Substitutions in a minibinder against a Polaromonas peptidase M56 domain-containing protein

The target is a peptidase M56 domain-containing protein from Polaromonas.

Target sequence: MIISTKLIPRGFSAFCLWPFIFVRPEFRSDTALIEHELVHYREQAWITPVWVILYLVSRKFRLAAEVRAYTRQIEVGGVTREQAAHALMSYRLGISYGKAMQELA

Starting binder sequence: ESEFARRVREFLEARRGSPIAIPAAILAASLAYWLKQNGLISEEEFRSTIDLVIETLKEEGAEPEIIEGVQSL

Folding the sequences together gives this model.
């Protein structure tokens, strides 16, 4: 279920907490962004509490989760690999831009 | 009132009026829905928990879209 809201953490356009996808109103029509969040949605549906905990406390899990979601967003033409790698720098992952580009390859 | 609903009430009451009150209520709804979908709480327990969440969202002045989203569960 997609909910348009201003209640989104600064620096993000959307986030997913199953069964909801929250999106800033100005991005509600960004299909590639919604496909990105649907990757999280499908993963969370299996193990929502564990997925959320792992996402918050494990840099490795968070990196893997965002790489899967950005890969889909790139695949549908919403962003370039370079744009996605720059976006990954905002996730507190402890990686370089070069590592981020490598993960998205 | 079930044990689950009581714990949710305590969780929401502790955060009343704070900047995280609305996010906390949304989290409670997400968890309750997952537990219901997996047969870990009854439909009755789920409904009473969702009613608490809706009451909290209205009291905290949440956007109508958020309230409607939770109502649709």
């Amino acid at each position: 279920m997609i909910i348009s809201t201003k209640l989104i953490p600064r620096g993000f356009s959307a986030f997913c907490l199953w069964p909801f996808i929250f999106v800033r109103p100005e991005f509600r029509s960004d299909t590639a962004l919604i496909e990105h969040e649907l990757v999280h949605y499908r993963e969370q549906a299996w193990i929502t509490p564990v997925w959320v905990i792992l996402y918050l406390v494990s840099r490795k899990f968070r990196l893997a989760a965002e790489v899967r979601a950005y890969t889909r967003q790139i695949e549908v033409g919403g962003v370039t690999r370079e744009q996605a790698a720059h976006a990954l720098m905002s996730y507190r992952l402890g990686i370089s831009y070069g590592k981020a580009m490598q993960e998205l390859a | 009132e079930s044990e689950f609903a009581r714990r949710v009430r305590e969780f929401l009451e502790a955060r009343r009026g704070s900047p995280i009150a609305i996010p906390a209520a949304i989290l409670a709804a997400s968890l309750a829905y997952w537990l219901k979908q997996n047969g870990l709480i009854s439909e009755e327990e789920f409904r009473s928990t969702i009613d608490l969440v809706i009451e909290t969202l209205k009291e905290e002045g949440a956007e109508p879209e958020i309230i409607e989203g939770v109502q649709s569960l």

Every structure described here is a computed model of the two proteins together, and every binding outcome is a prediction drawn from such a model, not a measurement.

1. Here the binder substitutions W34S and G69E lower predicted binding. The first strips a large aromatic ring from helix 2, and the second adds a negative charge to helix 4. Neither the starting design nor this mutant can be placed reliably on the target, so contacts offer no explanation. The starting design remains the current lead.

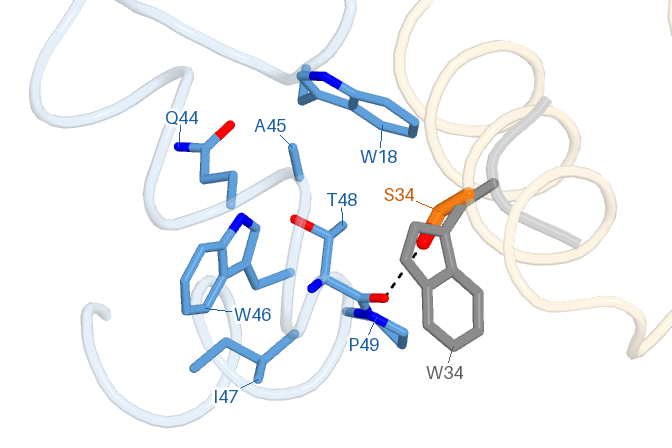
W34S beside target W18, W46 and P49, with the old side chain in gray, the new one in orange and target residues in blue. The close-ups each come from a single predicted structure, whose polar contacts are dashed; some don't hold up in repeat predictions, and the text doesn't count them.

2. The I26V and S30G mutant's predicted grip on the target is looser than before. Both substitutions shrink side chains in helix 2, and glycine tends to destabilize helices. The binding geometry is still uncertain, however, and neither change can be blamed individually.

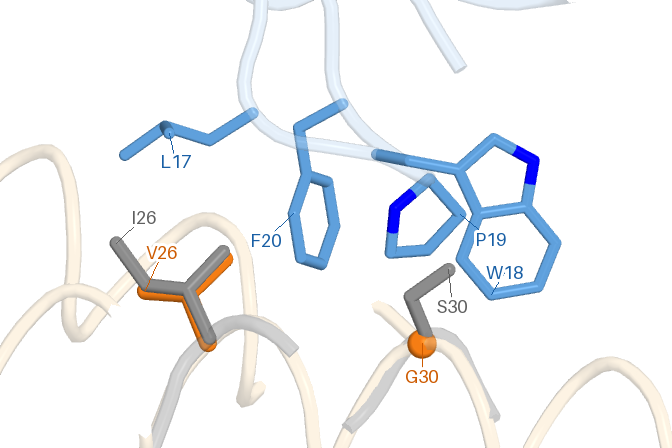
I26V and S30G near target L17, W18, P19 and F20, with the old binder laid onto the new pose.

3. One would expect the I26K mutant, compared with the current lead, to bind the target more weakly. A branched hydrocarbon gives way to a long, positively charged side chain. Charge may be unwelcome here, although there is no dependable model of the complex to show it.

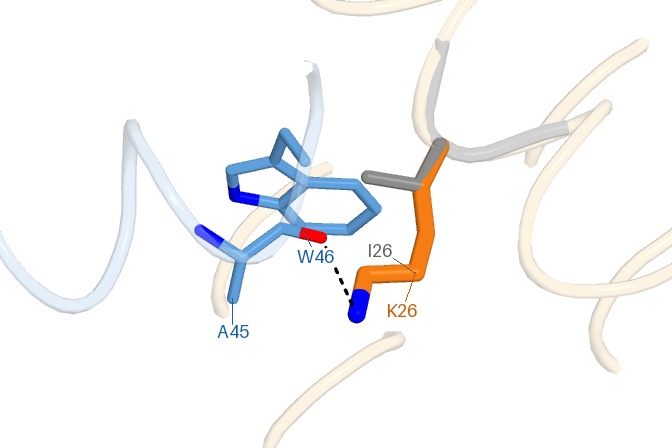
I26K near target A45 and W46, with the old binder superimposed on the new pose.

4. Per the model, binding after I66R moves downward relative to the current lead. This substitution also trades a nonpolar side chain for a charged one, now in helix 4. Where either side chain meets the target is unresolved, and the isoleucine stays.

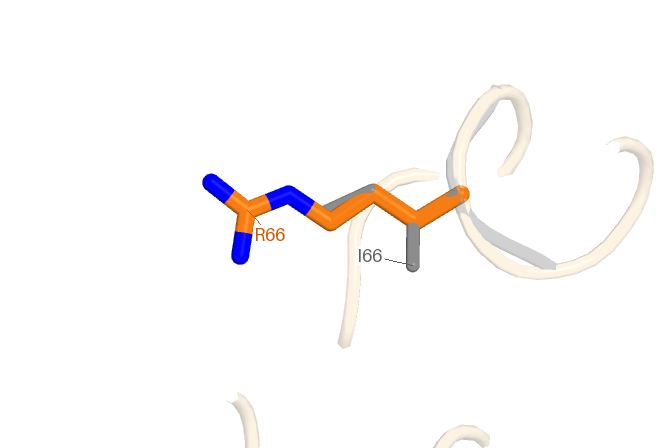
I66R, with the old binder laid onto the new pose and no target residue close enough to draw.

5. Once G69A and L73M are introduced, the design becomes a weaker binder in the prediction. Both are conservative changes, adding a methyl group in helix 4 and a more flexible side chain at the binder's C-terminus. No trustworthy contacts are available to account for the loss.

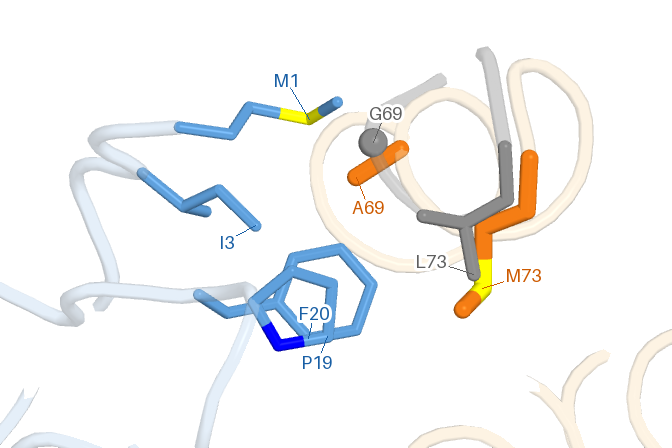
G69A and L73M with target M1, I3, P19 and F20.

6. What E63L and E65L do together is reduce predicted binding. Two binder glutamates, one in a loop and one in the adjoining helix 4, lose their charge and their capacity for side-chain hydrogen bonds. The docking again remains uncertain, and the starting design is still the current lead.

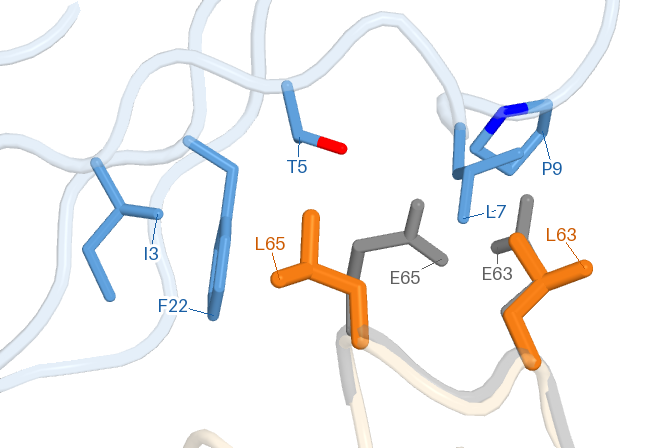
E63L and E65L near target T5, L7 and P9, with the old binder overlaid on the new pose.

7. Here I26L raises predicted binding. The binder now takes up a well-defined position, with its L26 resting against target F22. Leucine and isoleucine have the same size and similar hydrophobicity, so shape is the likely cause: leucine branches farther from the backbone, which suits a helix and may fit the aromatic ring better. This mutant becomes the current lead.

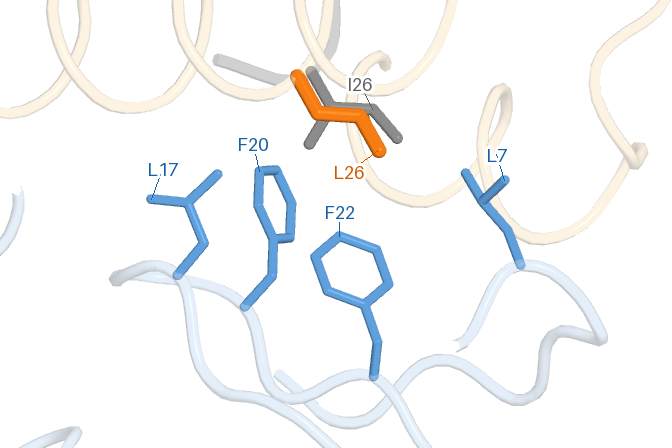
I26L with target L7, L17, F20 and F22.

8. The P23Y and Q37N mutant's modelled grip is tighter than before. In helix 2, binder P23 makes no consistent contact, whereas Y23 lies against target L7, P9 and F15. Binder Q37 leans on target W18, which the shorter N37 only grazes. Elsewhere, binder L27 gains contact with target L17, and binder V70 with target F20. Covering a nonpolar patch with the tyrosine ring plausibly explains the gain, but the substitutions are not tested separately. Both are carried forward.

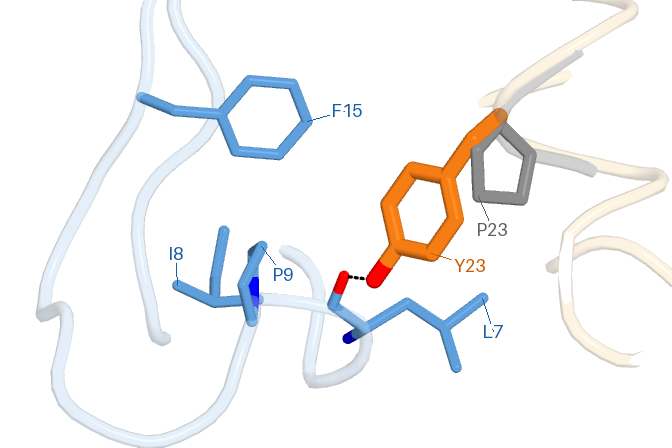
P23Y with target L7, I8, P9 and F15.

9. One would expect the Y33M and I66H mutant to bind far more weakly than the current lead. Beforehand, binder Y33 sits against target W18 and P19, and binder I66 against target L7. Afterward, the binder has no reliable placement at all. Losing the flat ring at 33, putting a polar ring beside a target leucine, or both could be responsible. Neither substitution is kept.

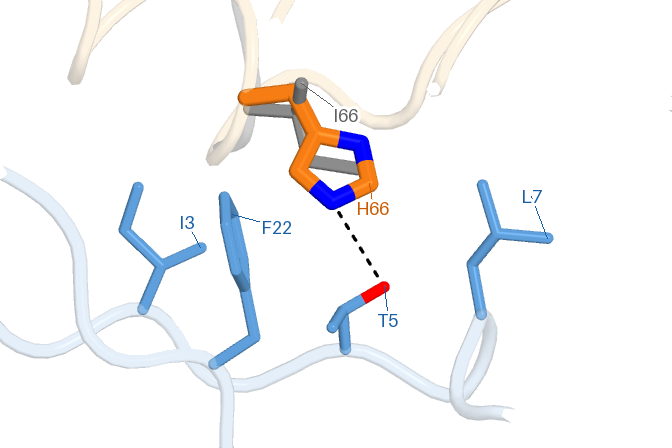
I66H with target I3, T5, L7 and F22.

10. Per the model, binding after Y33Q and N37E moves downward. Binder Q33 still reaches target W18 and P19, and E37 meets W18 more fully than N37 does, but binder W34 loses its hydrogen bond to the backbone of target W46. An amide and a carboxylate may be poor partners for these largely nonpolar rings, even when they touch. The current lead stands.

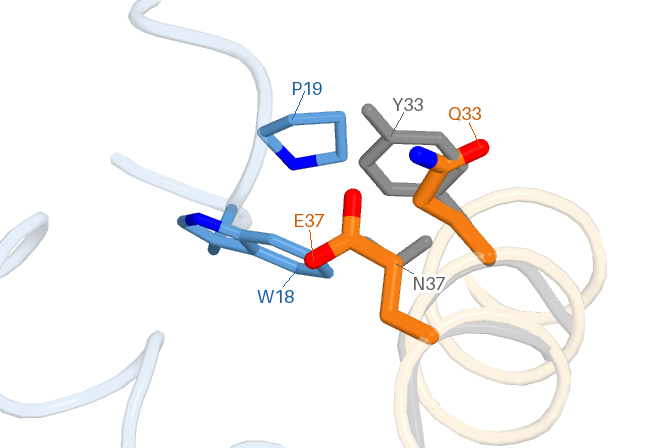
Y33Q and N37E with target W18 and P19.

11. Once L73V is introduced, the design is predicted to become a weaker binder. The terminal leucine contacts target F20, and the valine adds target M1 and P19. Helix 2 changes partners as well: binder Y33 trades target W18 for F20, and binder N37 settles against W18. Binder L27 leaves target L17, and binder W34 loses its hydrogen bond to the target W46 backbone. In this sequence background the losses appear to outweigh the gains, and the substitution is not kept.

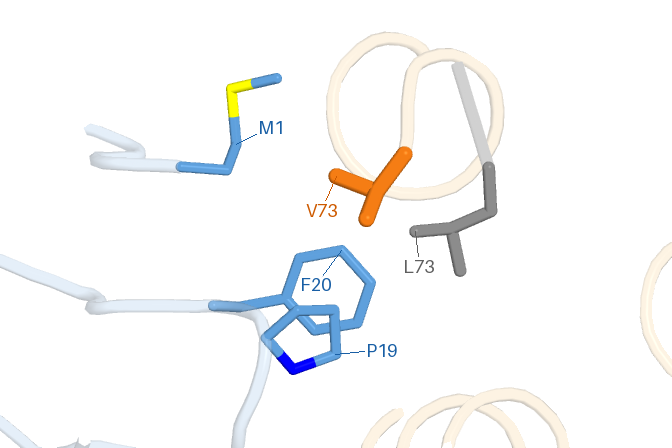
L73V with target M1, P19 and F20.

12. What I66F does is sharply reduce predicted binding. Binder I66 nestles against target L7, but with phenylalanine the complex can no longer be modelled with confidence. Because the new side chain is still nonpolar, the result suggests that size and shape matter here as well as hydrophobicity. That reading also fits the arginine and histidine mutants, and I66 is retained.

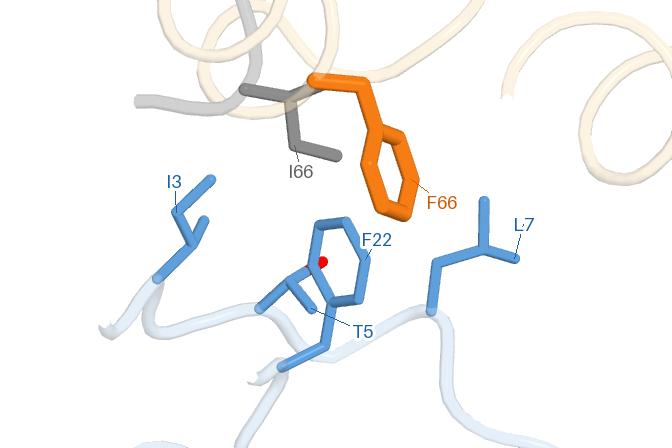
I66F with target I3, T5, L7 and F22.

13. Here L27A and N37V, both in helix 2, raise predicted binding. Shortening binder L27 to alanine nearly removes its contact with target L17, while V37 presses on target W18, which asparagine only brushes. A small nonpolar side chain may suit that tryptophan better than the polar ones tried, though alanine could also help by relieving crowding. The pair enters the current lead.

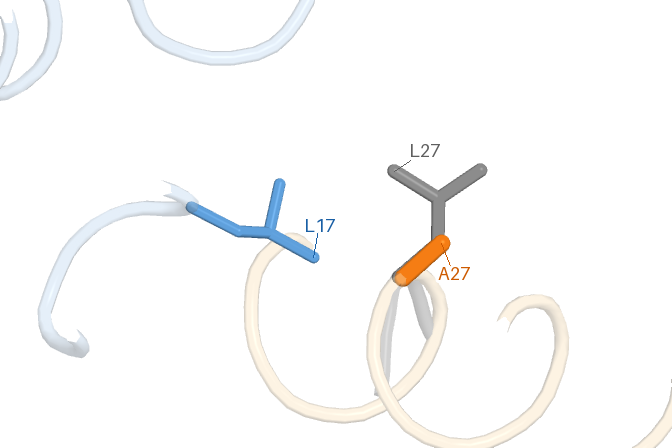
L27A with target L17.

14. The L26M and S72D mutant's computed grip is far looser than before. Locally, contact increases: binder M26 touches target F20 as well as F22, and binder D72 in helix 4 meets target M1, which serine hardly reaches. Binder A29 also picks up target F20. However, binder L31 parts from target P49, and binder W34 from target W46. The pair may shift helix 2 away from a more valuable patch, and both substitutions are dropped.

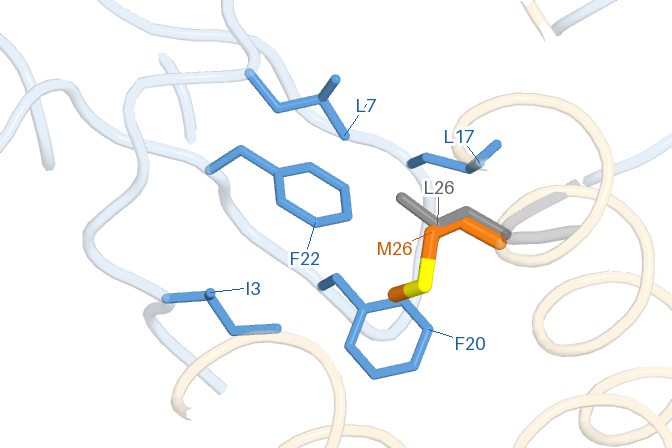
L26M with target I3, L7, L17, F20 and F22.

15. One would expect the L73V mutant, now made from a current lead containing A27 and V37, to bind the target more tightly. Leucine and valine both rest on target F20, so the contacts do not explain the gain. The helix 2 contact changes seen in mutant 11 do not recur, which suggests that the effect of valine depends on binder positions 27 and 37. V73 is carried forward.

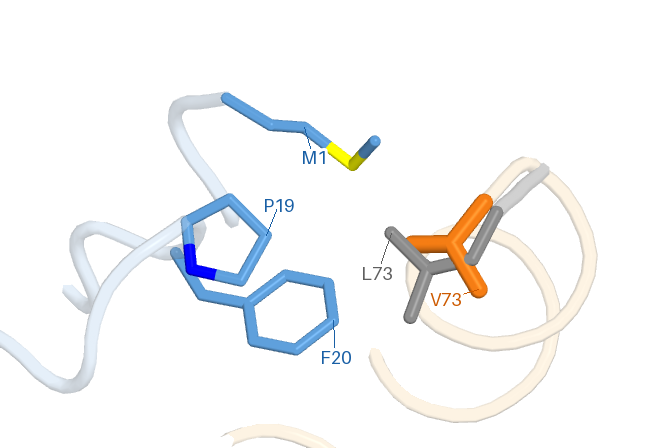
L73V beside target M1, P19 and F20.

16. Per the model, binding after E10R and L40R moves upward. Neither binder position, 10 in helix 1 or 40 in a loop, has a lasting contact with the target before or after. The more positive net charge or an effect on the binder's own fold might contribute, but the interface gives no direct reason. Both arginines join the current lead.

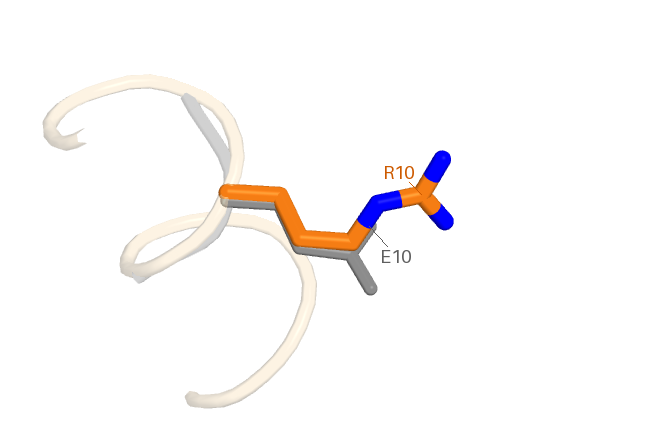
E10R, with no target residue close enough to draw.

17. Once L26W is introduced, the design is predicted to become a much weaker binder. Tryptophan keeps leucine's contact with target F22 and adds target F15, while binder A29 and V70 gain target F20. Yet binder W34 loses target W46, and binder I66 loses target L7. The bulky ring probably wedges other parts of the interface apart, and the loss at W34 echoes the mutant containing M26. Leucine stays.

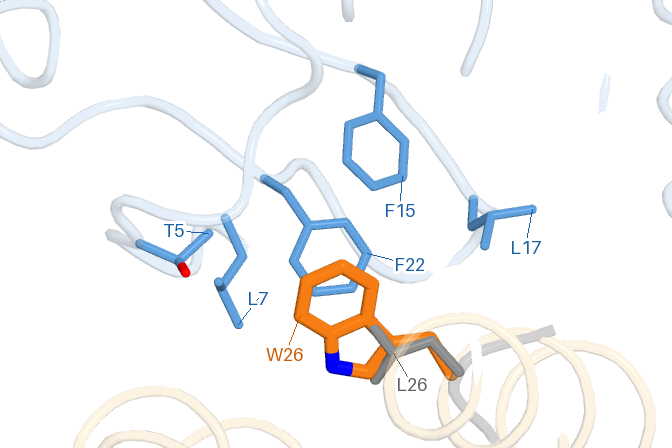
L26W with target T5, L7, F15, L17 and F22.

18. What E68R does, basically, is leave predicted binding as it was. Neither glutamate nor arginine at this helix 4 position holds a contact with the target, which is consistent with a charge reversal having little effect. The current lead is unchanged.

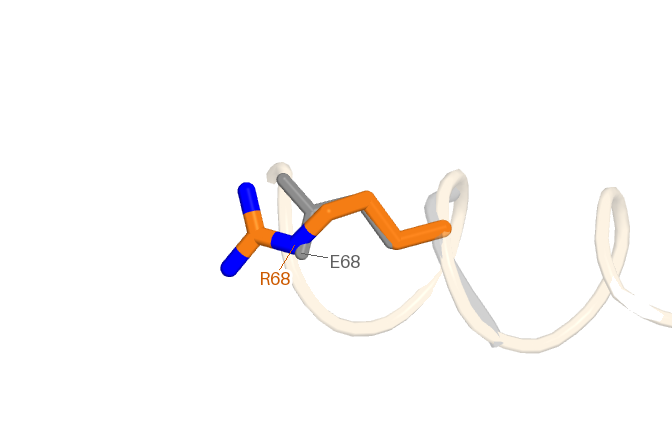
E68R, with no target residue near enough to be shown.

The best design overall is mutant 16, which is predicted to bind far better than the starting design and has a confidently modelled interface. It carries E10R, P23Y, I26L, L27A, Q37V (by way of asparagine), L40R and L73V.

Final binder sequence: ESEFARRVRRFLEARRGSPIAIYAALAAASLAYWLKVNGRISEEEFRSTIDLVIETLKEEGAEPEIIEGVQSV

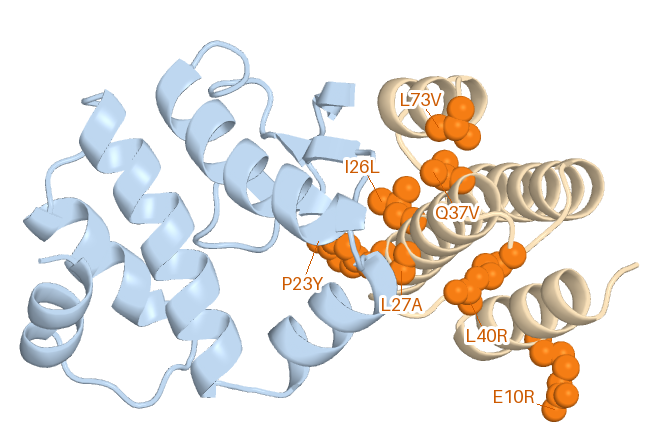
The whole final complex, with the target in pale blue, the binder in pale orange and side chains that differ from the start as orange spheres.

For this target, the predictions favor a largely nonpolar binder face built on helix 2. At one end, binder I22 and Y23 cover target L7, and the tyrosine also hydrogen-bonds to that residue's backbone and reaches target P9 and F15. In the middle, binder L26 fits against target F22, while the small S30 touches target L17 and hydrogen-bonds to the backbone of target W18. Farther along, binder L31 meets target P49, the aromatic Y33 covers target W18 and P19, and the compact V37 adjoins target W18. The large ring of binder W34 spans target W18 and W46 through P49, with a hydrogen bond to the backbone of target A45.

Beyond helix 2, the favored design sets aliphatic binder I66 against target T5 and L7, and binder V73 against target F20, although valine helps only in the background containing A27 and V37. Binder E63 supplies polar contacts, hydrogen-bonding to target T5 and the backbone of target K6. The arginine pair at binder positions 10 and 40 is favored without any steady contact.

The predictions argue against charge, branching next to the backbone or extra bulk at binder position 26, and against charged or ring-shaped side chains at 66. They also disfavor the mutants that replace binder S30, Y33, W34 or E63, though each of these carries a second substitution. Above all, they favor side chains that fit without disturbing the rest of the interface, since new local contacts repeatedly fail to pay off when binder W34 loses its hold on target W46.